Side-chain edits in a nanobody against a DUF2958 domain-containing protein

The target was a DUF2958 domain-containing protein from Anaerolineae.

Target sequence: MDMLAQVKFFTPDSNWTWYATKFDGQDIFFGLVAGLEVELGYFSLSELQEVRGPWGLPIERDLHFEPQTLRVLIKKHKHERLRQISCSKLKMK

Starting nanobody, numbered sequentially along the chain: QVQLQESGGGLVQPGGSLRLSCAASGSIDSINVMGWYRQVPGKERELVATISSYGRTFFADSARGRFTISRGNAKNTVYLQMNNLKPEDTAVYYCWSVGIDDTFWETWGQGTQVTVSS

Backbone model:
């Protein structure tokens, strides 16, 4: 059975996104990190709360996020990265 | 299916070091994260450290600064280097892995005993 991400966090001033499927009740999430790469892993709530983007903005929680499986989210973000690479090559010409 | 085999456990004095190894076999291309948990009898398994297929690491507070995690040349092997070991590090250490091919999967090794005692 596929794991559902229940919570989404994102950088409003860059393109990093975190999805959580498990939380230990204190600090540690397990889920998907869509940053430089798209990968499963653990990440810390307290560390996310301290992150600031290039314009000094804190990470935000997406209050409108509807639960979605990790498999679908991985496919979405990997496809999005391939499309952005193609667009960047075209714009640089 | 992925199978995990741990090795490298043993008896060590406080302040000593051990290196645990975990070798994955089977459908290893679907591995996304590998890592280590540990369990003291009568307690729940607790996370120690993880490493993704891209090299991103995560450490529980009890391990940060003393333990390192790395991948072998073949991407199906993971090592946990444990330094400055303390009696409270005594536990069974389990290799753990997750991935996605058609569906999410999670698997565990059989465990290897680490004992820190004078």

All structures and binding effects described here were predicted by computation, and none was measured.

The first mutant changed Phe58 to His in the nanobody's CDR2 and was strongly disfavored by the calculation. Phe58 had rested against target Ile28, Tyr42 and Phe43, whereas the mutant could not be placed on the target with confidence. Histidine is smaller and more polar, and was probably a poor match for this hydrophobic patch. The starting sequence remained the working design.

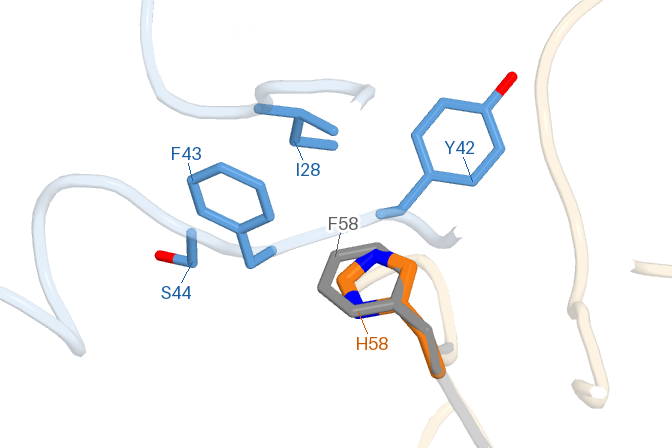
Phe58 to His, laid onto the earlier pose, with the old side chain in gray, the new one in orange and target Ile28, Tyr42, Phe43 and Ser44 in blue. These views use one predicted model apiece and draw its polar contacts as dashes; a bond that most other predictions lack is treated as absent in the text.

Changing Asn32 to Leu in CDR1 reduced predicted binding. Asn32 had touched target Leu40, a plausible partner for another leucine, yet no reliable binding mode emerged. The contacts did not explain the loss, and Asn32 was kept.

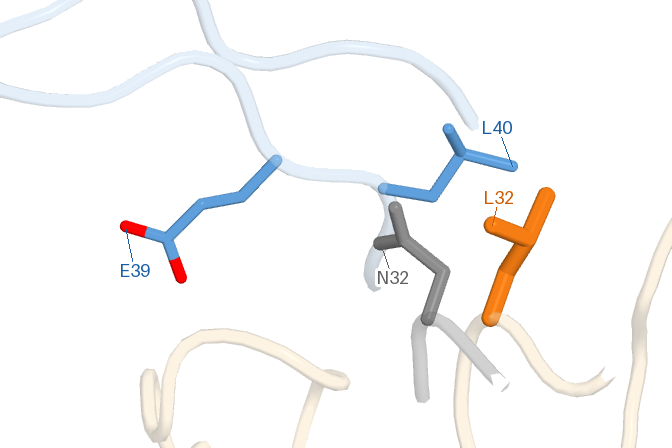
Asn32 to Leu, with target Glu39 and Leu40.

Ile31 to Asn in CDR1, combined with Phe104 to Tyr in CDR3, gave a predicted gain. Ile31 had made no consistent contact, whereas Asn31 hydrogen-bonded to the backbone of target Val38 and Leu40, as an amide can and a hydrocarbon cannot. Phe104 had met target Met3 and Phe30; Tyr104 retained Met3, although it also reached Phe30 in later models. Binder Asn32 lost its contact with target Leu40. The new hydrogen bonds may have helped, but the two edits could not be separated, and both entered the working design.

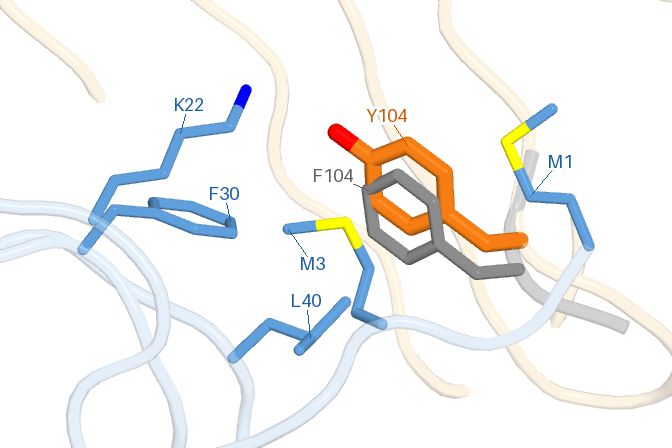
Phe104 to Tyr, with target Met1, Met3, Lys22, Phe30 and Leu40.

With Val98 to Ala in CDR3, predicted affinity increased. Val98 had lain against target Phe30, while Ala98 only grazed target Leu40. Elsewhere, binder Ser52 moved against target Glu39, binder Phe58 reached target Ser44, and binder Asn31 traded its hydrogen bond to the target Leu40 backbone for one to target Lys78. The smaller side chain may have let the surrounding loops settle more closely. Ala98 was carried forward.

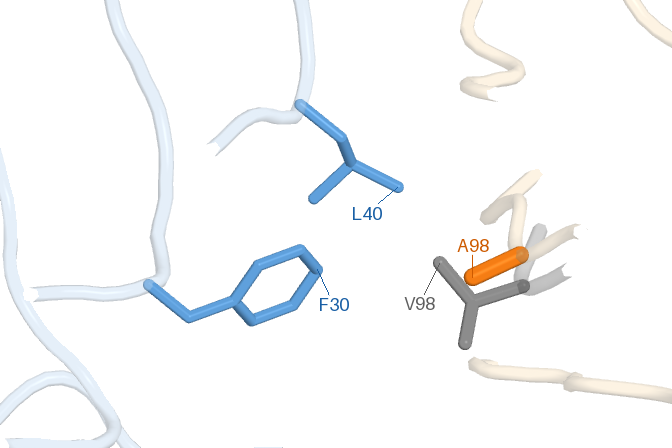
Val98 to Ala, with target Phe30 and Leu40.

The next mutant paired Val33 to Ala in CDR1 with the reversion of Tyr104 to Phe, and its predicted effect was negative. Binder Val33 had been in close contact with target Leu40, which alanine scarcely reached. Phe104 met target Met3 and Phe30 just as tyrosine did. Lost hydrophobic packing at position 33 was the more visible change, though a contribution from the missing hydroxyl could not be excluded. Neither edit was retained.

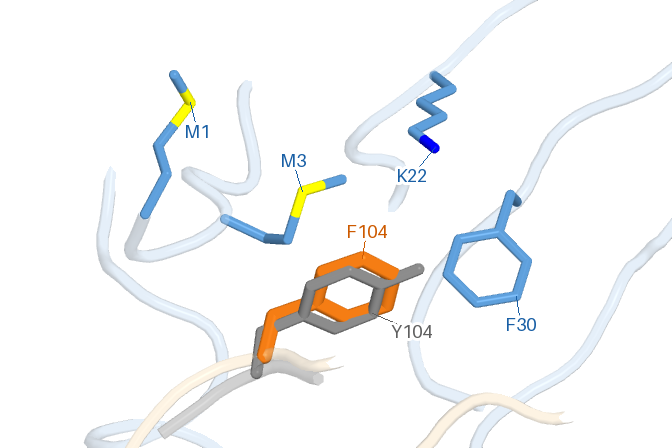
Tyr104 to Phe, with target Met1, Met3, Lys22 and Phe30.

Predicted binding was essentially unchanged by Gly99 to Ala in CDR3. Both residues only brushed target Leu40, so the added methyl group found little to bury. Binder Asn31 lost its hydrogen bonds to target Lys78 and the Val38 backbone, suggesting that these bonds were not decisive. The working design kept Gly99.

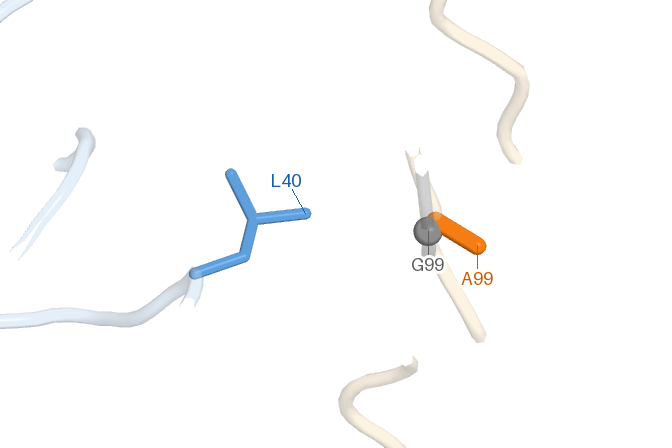
Gly99 to Ala, with target Leu40.

Tyr104 to Trp had a roughly neutral predicted effect. The larger ring preserved the contacts with target Met3 and Phe30 and extended to Leu40, while binder Asn31 lost its bond to the target Val38 backbone. The site appeared to accept different aromatic rings without rewarding extra size, and Tyr104 stayed.

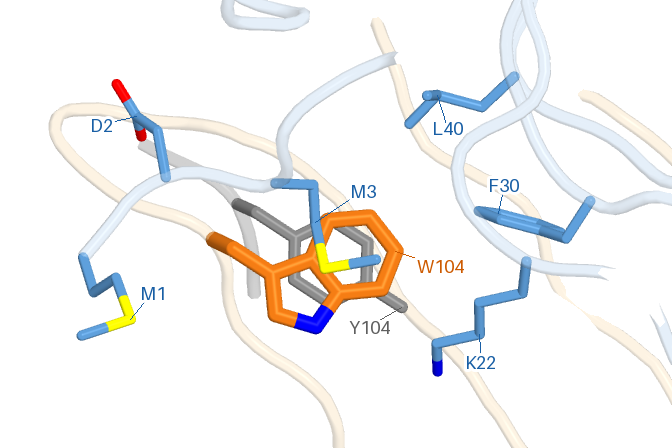
Tyr104 to Trp, with target Met1, Asp2, Met3, Lys22, Phe30 and Leu40.

For Asp102 to Trp in CDR3, the calculation showed no clear preference. Asp102 had made only marginal contact with target Arg71; Trp102 hydrogen-bonded to it through the binder backbone, which requires no particular side chain. Among the other shifts, binder Glu106 gained a salt bridge to target Lys22 and binder Leu47 reached target Ile28, while binder Asn31 lost its bond to target Lys78 and binder Ser52 loosened against target Glu39. These changes may have offset one another. The edit was not adopted.

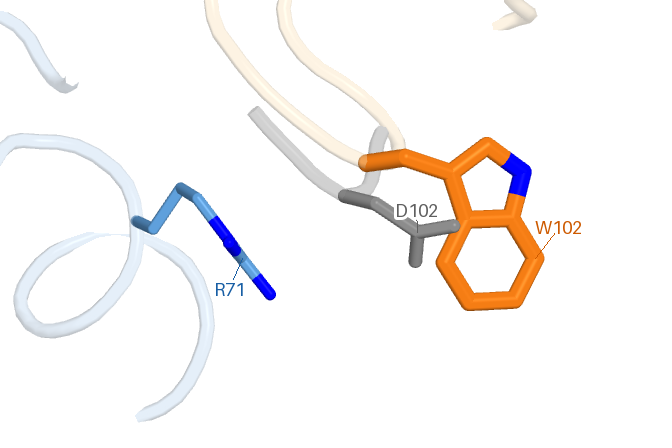
Asp102 to Trp, with target Arg71.

Ser52 to Thr in CDR2 left predicted affinity about the same. Both residues sat against target Glu39 and hydrogen-bonded to it, consistent with a small hydroxyl-bearing side chain suiting this carboxylate. Binder Arg56 lost its packing against the same glutamate, and binder Asn31 its bond to target Lys78. Ser52 was retained.

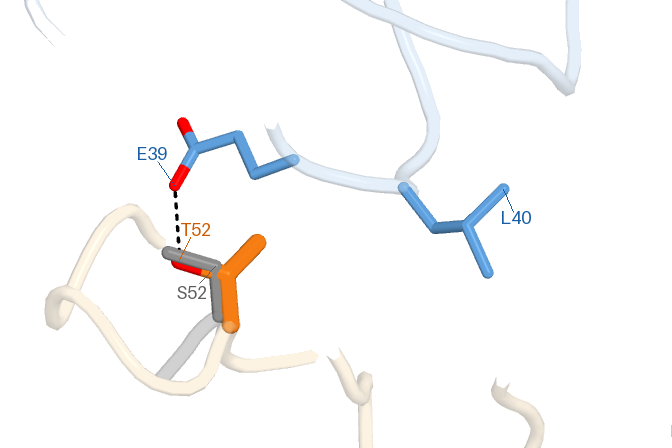
Ser52 to Thr, with target Glu39 and Leu40.

At the same position, Ser52 to Gln produced a predicted loss. The longer side chain spread across target Glu39, Leu40 and Gly41, replacing serine's hydrogen bond to Glu39 with one to the Leu40 backbone. Binder Arg56 lost contact with target Glu39 and the Tyr42 backbone, and binder Ile100 with target Arg71. Glutamine probably took more room than the site offered and displaced its neighbors. The working design was left as it was.

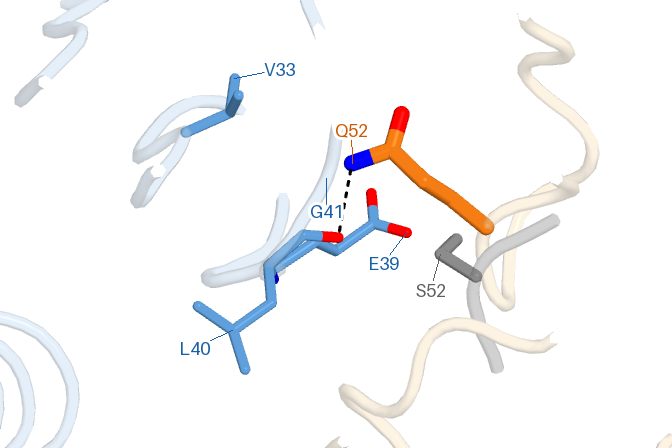
Ser52 to Gln, with target Val33, Glu39, Leu40 and Gly41.

When Ser52 to Lys was combined with Tyr104 to Arg, predicted binding was sharply reduced. No dependable complex was obtained to compare with the earlier contacts of Ser52 with target Glu39 and of Tyr104 with target Met3 and Phe30. Lysine may have been too long despite its complementary charge, and arginine would have brought a charge to a hydrophobic site. Either or both could have been responsible, and both were discarded.

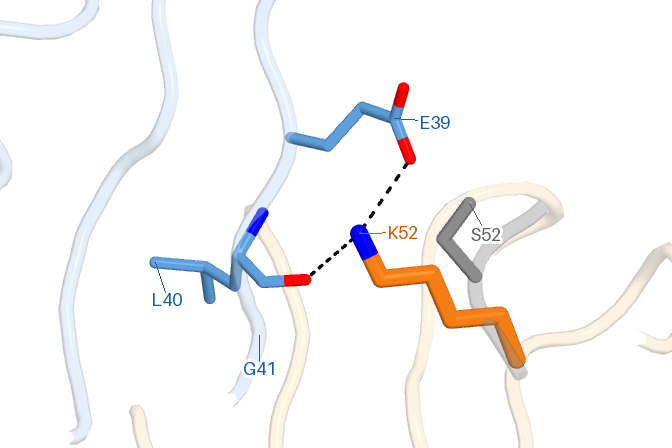
Ser52 to Lys, with target Glu39, Leu40 and Gly41.

Arg56 to Lys in CDR2 was disfavored by the calculation. Arginine had lain along target Glu39 and hydrogen-bonded to the target Tyr42 backbone, whereas lysine made only slight contact with Glu39. Because the charge was conserved, the reach and multiple hydrogen-bond donors of the guanidinium group probably mattered. Arg56 was kept.

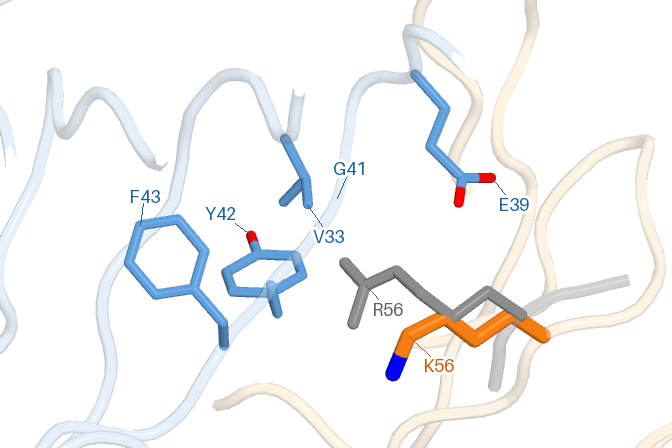
Arg56 to Lys, with target Val33, Glu39, Gly41, Tyr42 and Phe43.

Two CDR3 edits, Gly99 to Asp and Asp102 to Glu, together improved predicted binding. Asp99, like glycine, was hardly in contact with target Leu40. Glu102 remained at the fringe of target Arg71 and also brushed target Asp2. Binder Glu106 gained a salt bridge to target Lys22, and binder Asn31 lost its bond to the target Val38 backbone. These modest changes did not clearly explain the gain or assign it to either edit. Both joined the working design.

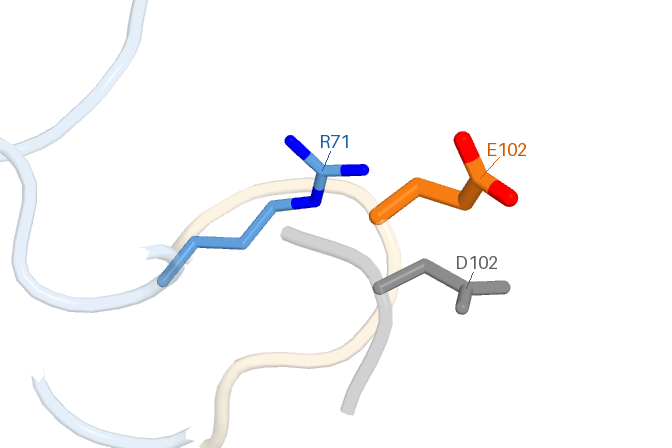
Asp102 to Glu, with target Arg71.

A large predicted loss followed Val33 to Trp in CDR1 together with Trp96 to Leu in CDR3. Binder Val33 had contacted target Leu40, and binder Trp96 had spanned target Phe30 and Tyr42; the mutant's position on the target was uncertain. Crowding at position 33, loss of aromatic packing at position 96, or both could have accounted for this. Neither edit was carried forward.

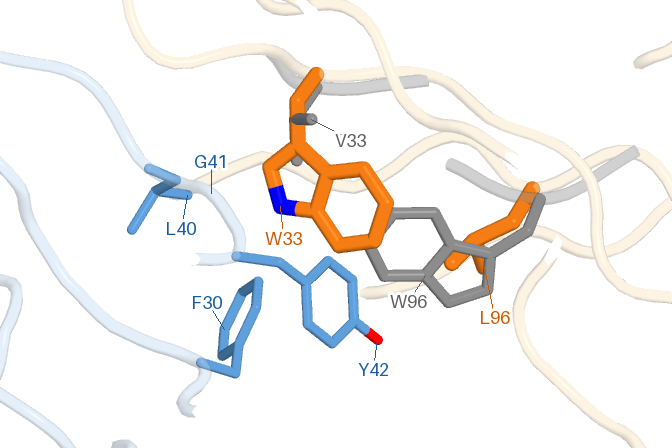
Val33 to Trp and Trp96 to Leu, with target Phe30, Leu40, Gly41 and Tyr42.

Ile100 to Val in CDR3 was favored by the calculation. Although one carbon smaller, valine kept isoleucine's contacts with target Leu40, Leu70, Arg71 and Ile74. Binder Asn31 now also reached target Ile74, and binder Tyr104 reached target Leu70, suggesting that the nanobody sat closer to this helical surface. Val100 became part of the working design.

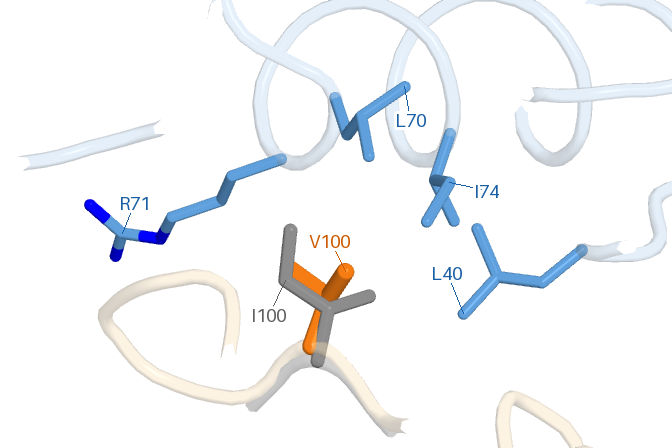
Ile100 to Val, with target Leu40, Leu70, Arg71 and Ile74.

Predicted affinity decreased steeply with Glu102 to Gln. In the working design, Glu102 by now formed a salt bridge with target Arg71, which the neutral amide only grazed. Target Arg71 instead engaged binder Asp101 and the Val100 backbone, and binder Trp105 met target Met1, while binder Tyr104 lost target Met3, Phe30 and Leu70. The salt bridge may have held CDR3 in place in this design, although uncharged tryptophan had been tolerated earlier, before the bridge formed. Glu102 was retained.

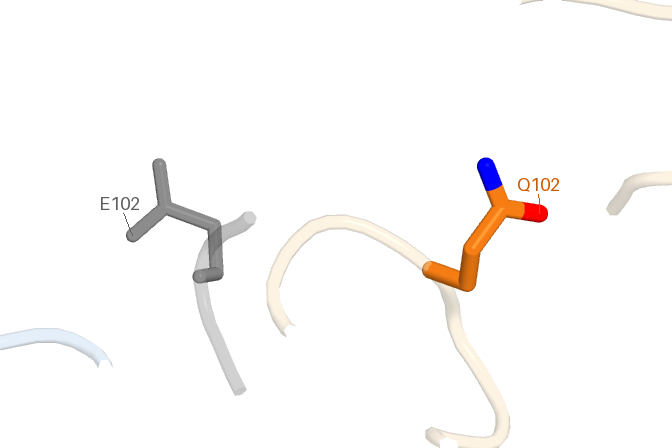
Glu102 to Gln, with the old binder laid onto the new pose and no target residue near enough to be drawn.

The best design overall carried Ile31 to Asn, Val98 to Ala, Gly99 to Asp, Ile100 to Val, Asp102 to Glu and Phe104 to Tyr. Its predicted binding was greatly improved over the start, and its interface was modelled with confidence.

Final sequence: QVQLQESGGGLVQPGGSLRLSCAASGSIDSNNVMGWYRQVPGKERELVATISSYGRTFFADSARGRFTISRGNAKNTVYLQMNNLKPEDTAVYYCWSADVDETYWETWGQGTQVTVSS

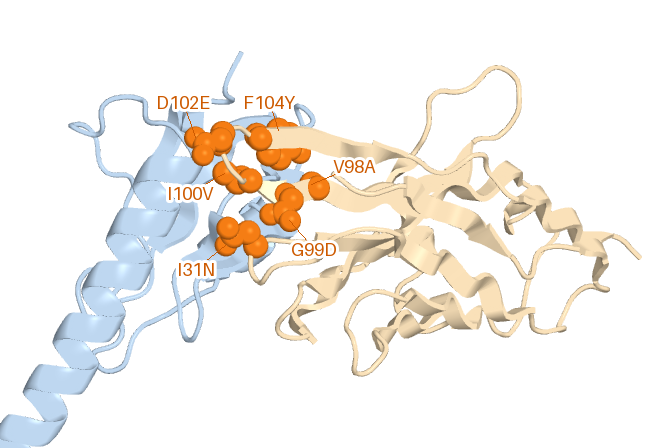
The final complex, with the target in pale blue, the binder in pale orange and the side chains that differ from the start as orange spheres.

The predictions favored hydrophobic coverage of the target's strands, with binder Phe58 against target Ile28, Tyr42 and Phe43, binder Trp96 against target Phe30 and Tyr42, and binder Val33 against target Phe30 and Leu40. Framework Tyr37 and Leu47 of the binder also met target Tyr42. In CDR3, the calculation preferred compact side chains at 98 and 100, the latter facing target Leu70 and Ile74, and accepted aromatic rings at 104 beside target Met3. Among polar contacts, it favored serine or threonine at 52 and arginine at 56 beside target Glu39, and glutamate at 102 opposite target Arg71; binder Asn31 and Glu106 paired with target Lys78 and Lys22, respectively. The predictions argued against histidine at 58, leucine at 32, long side chains at 52, lysine at 56 and glutamine in place of the salt-bridged Glu102. Resizing residue 33, shrinking Trp96 and placing a charge at 104 also appeared unfavorable, though each was tested only alongside another edit.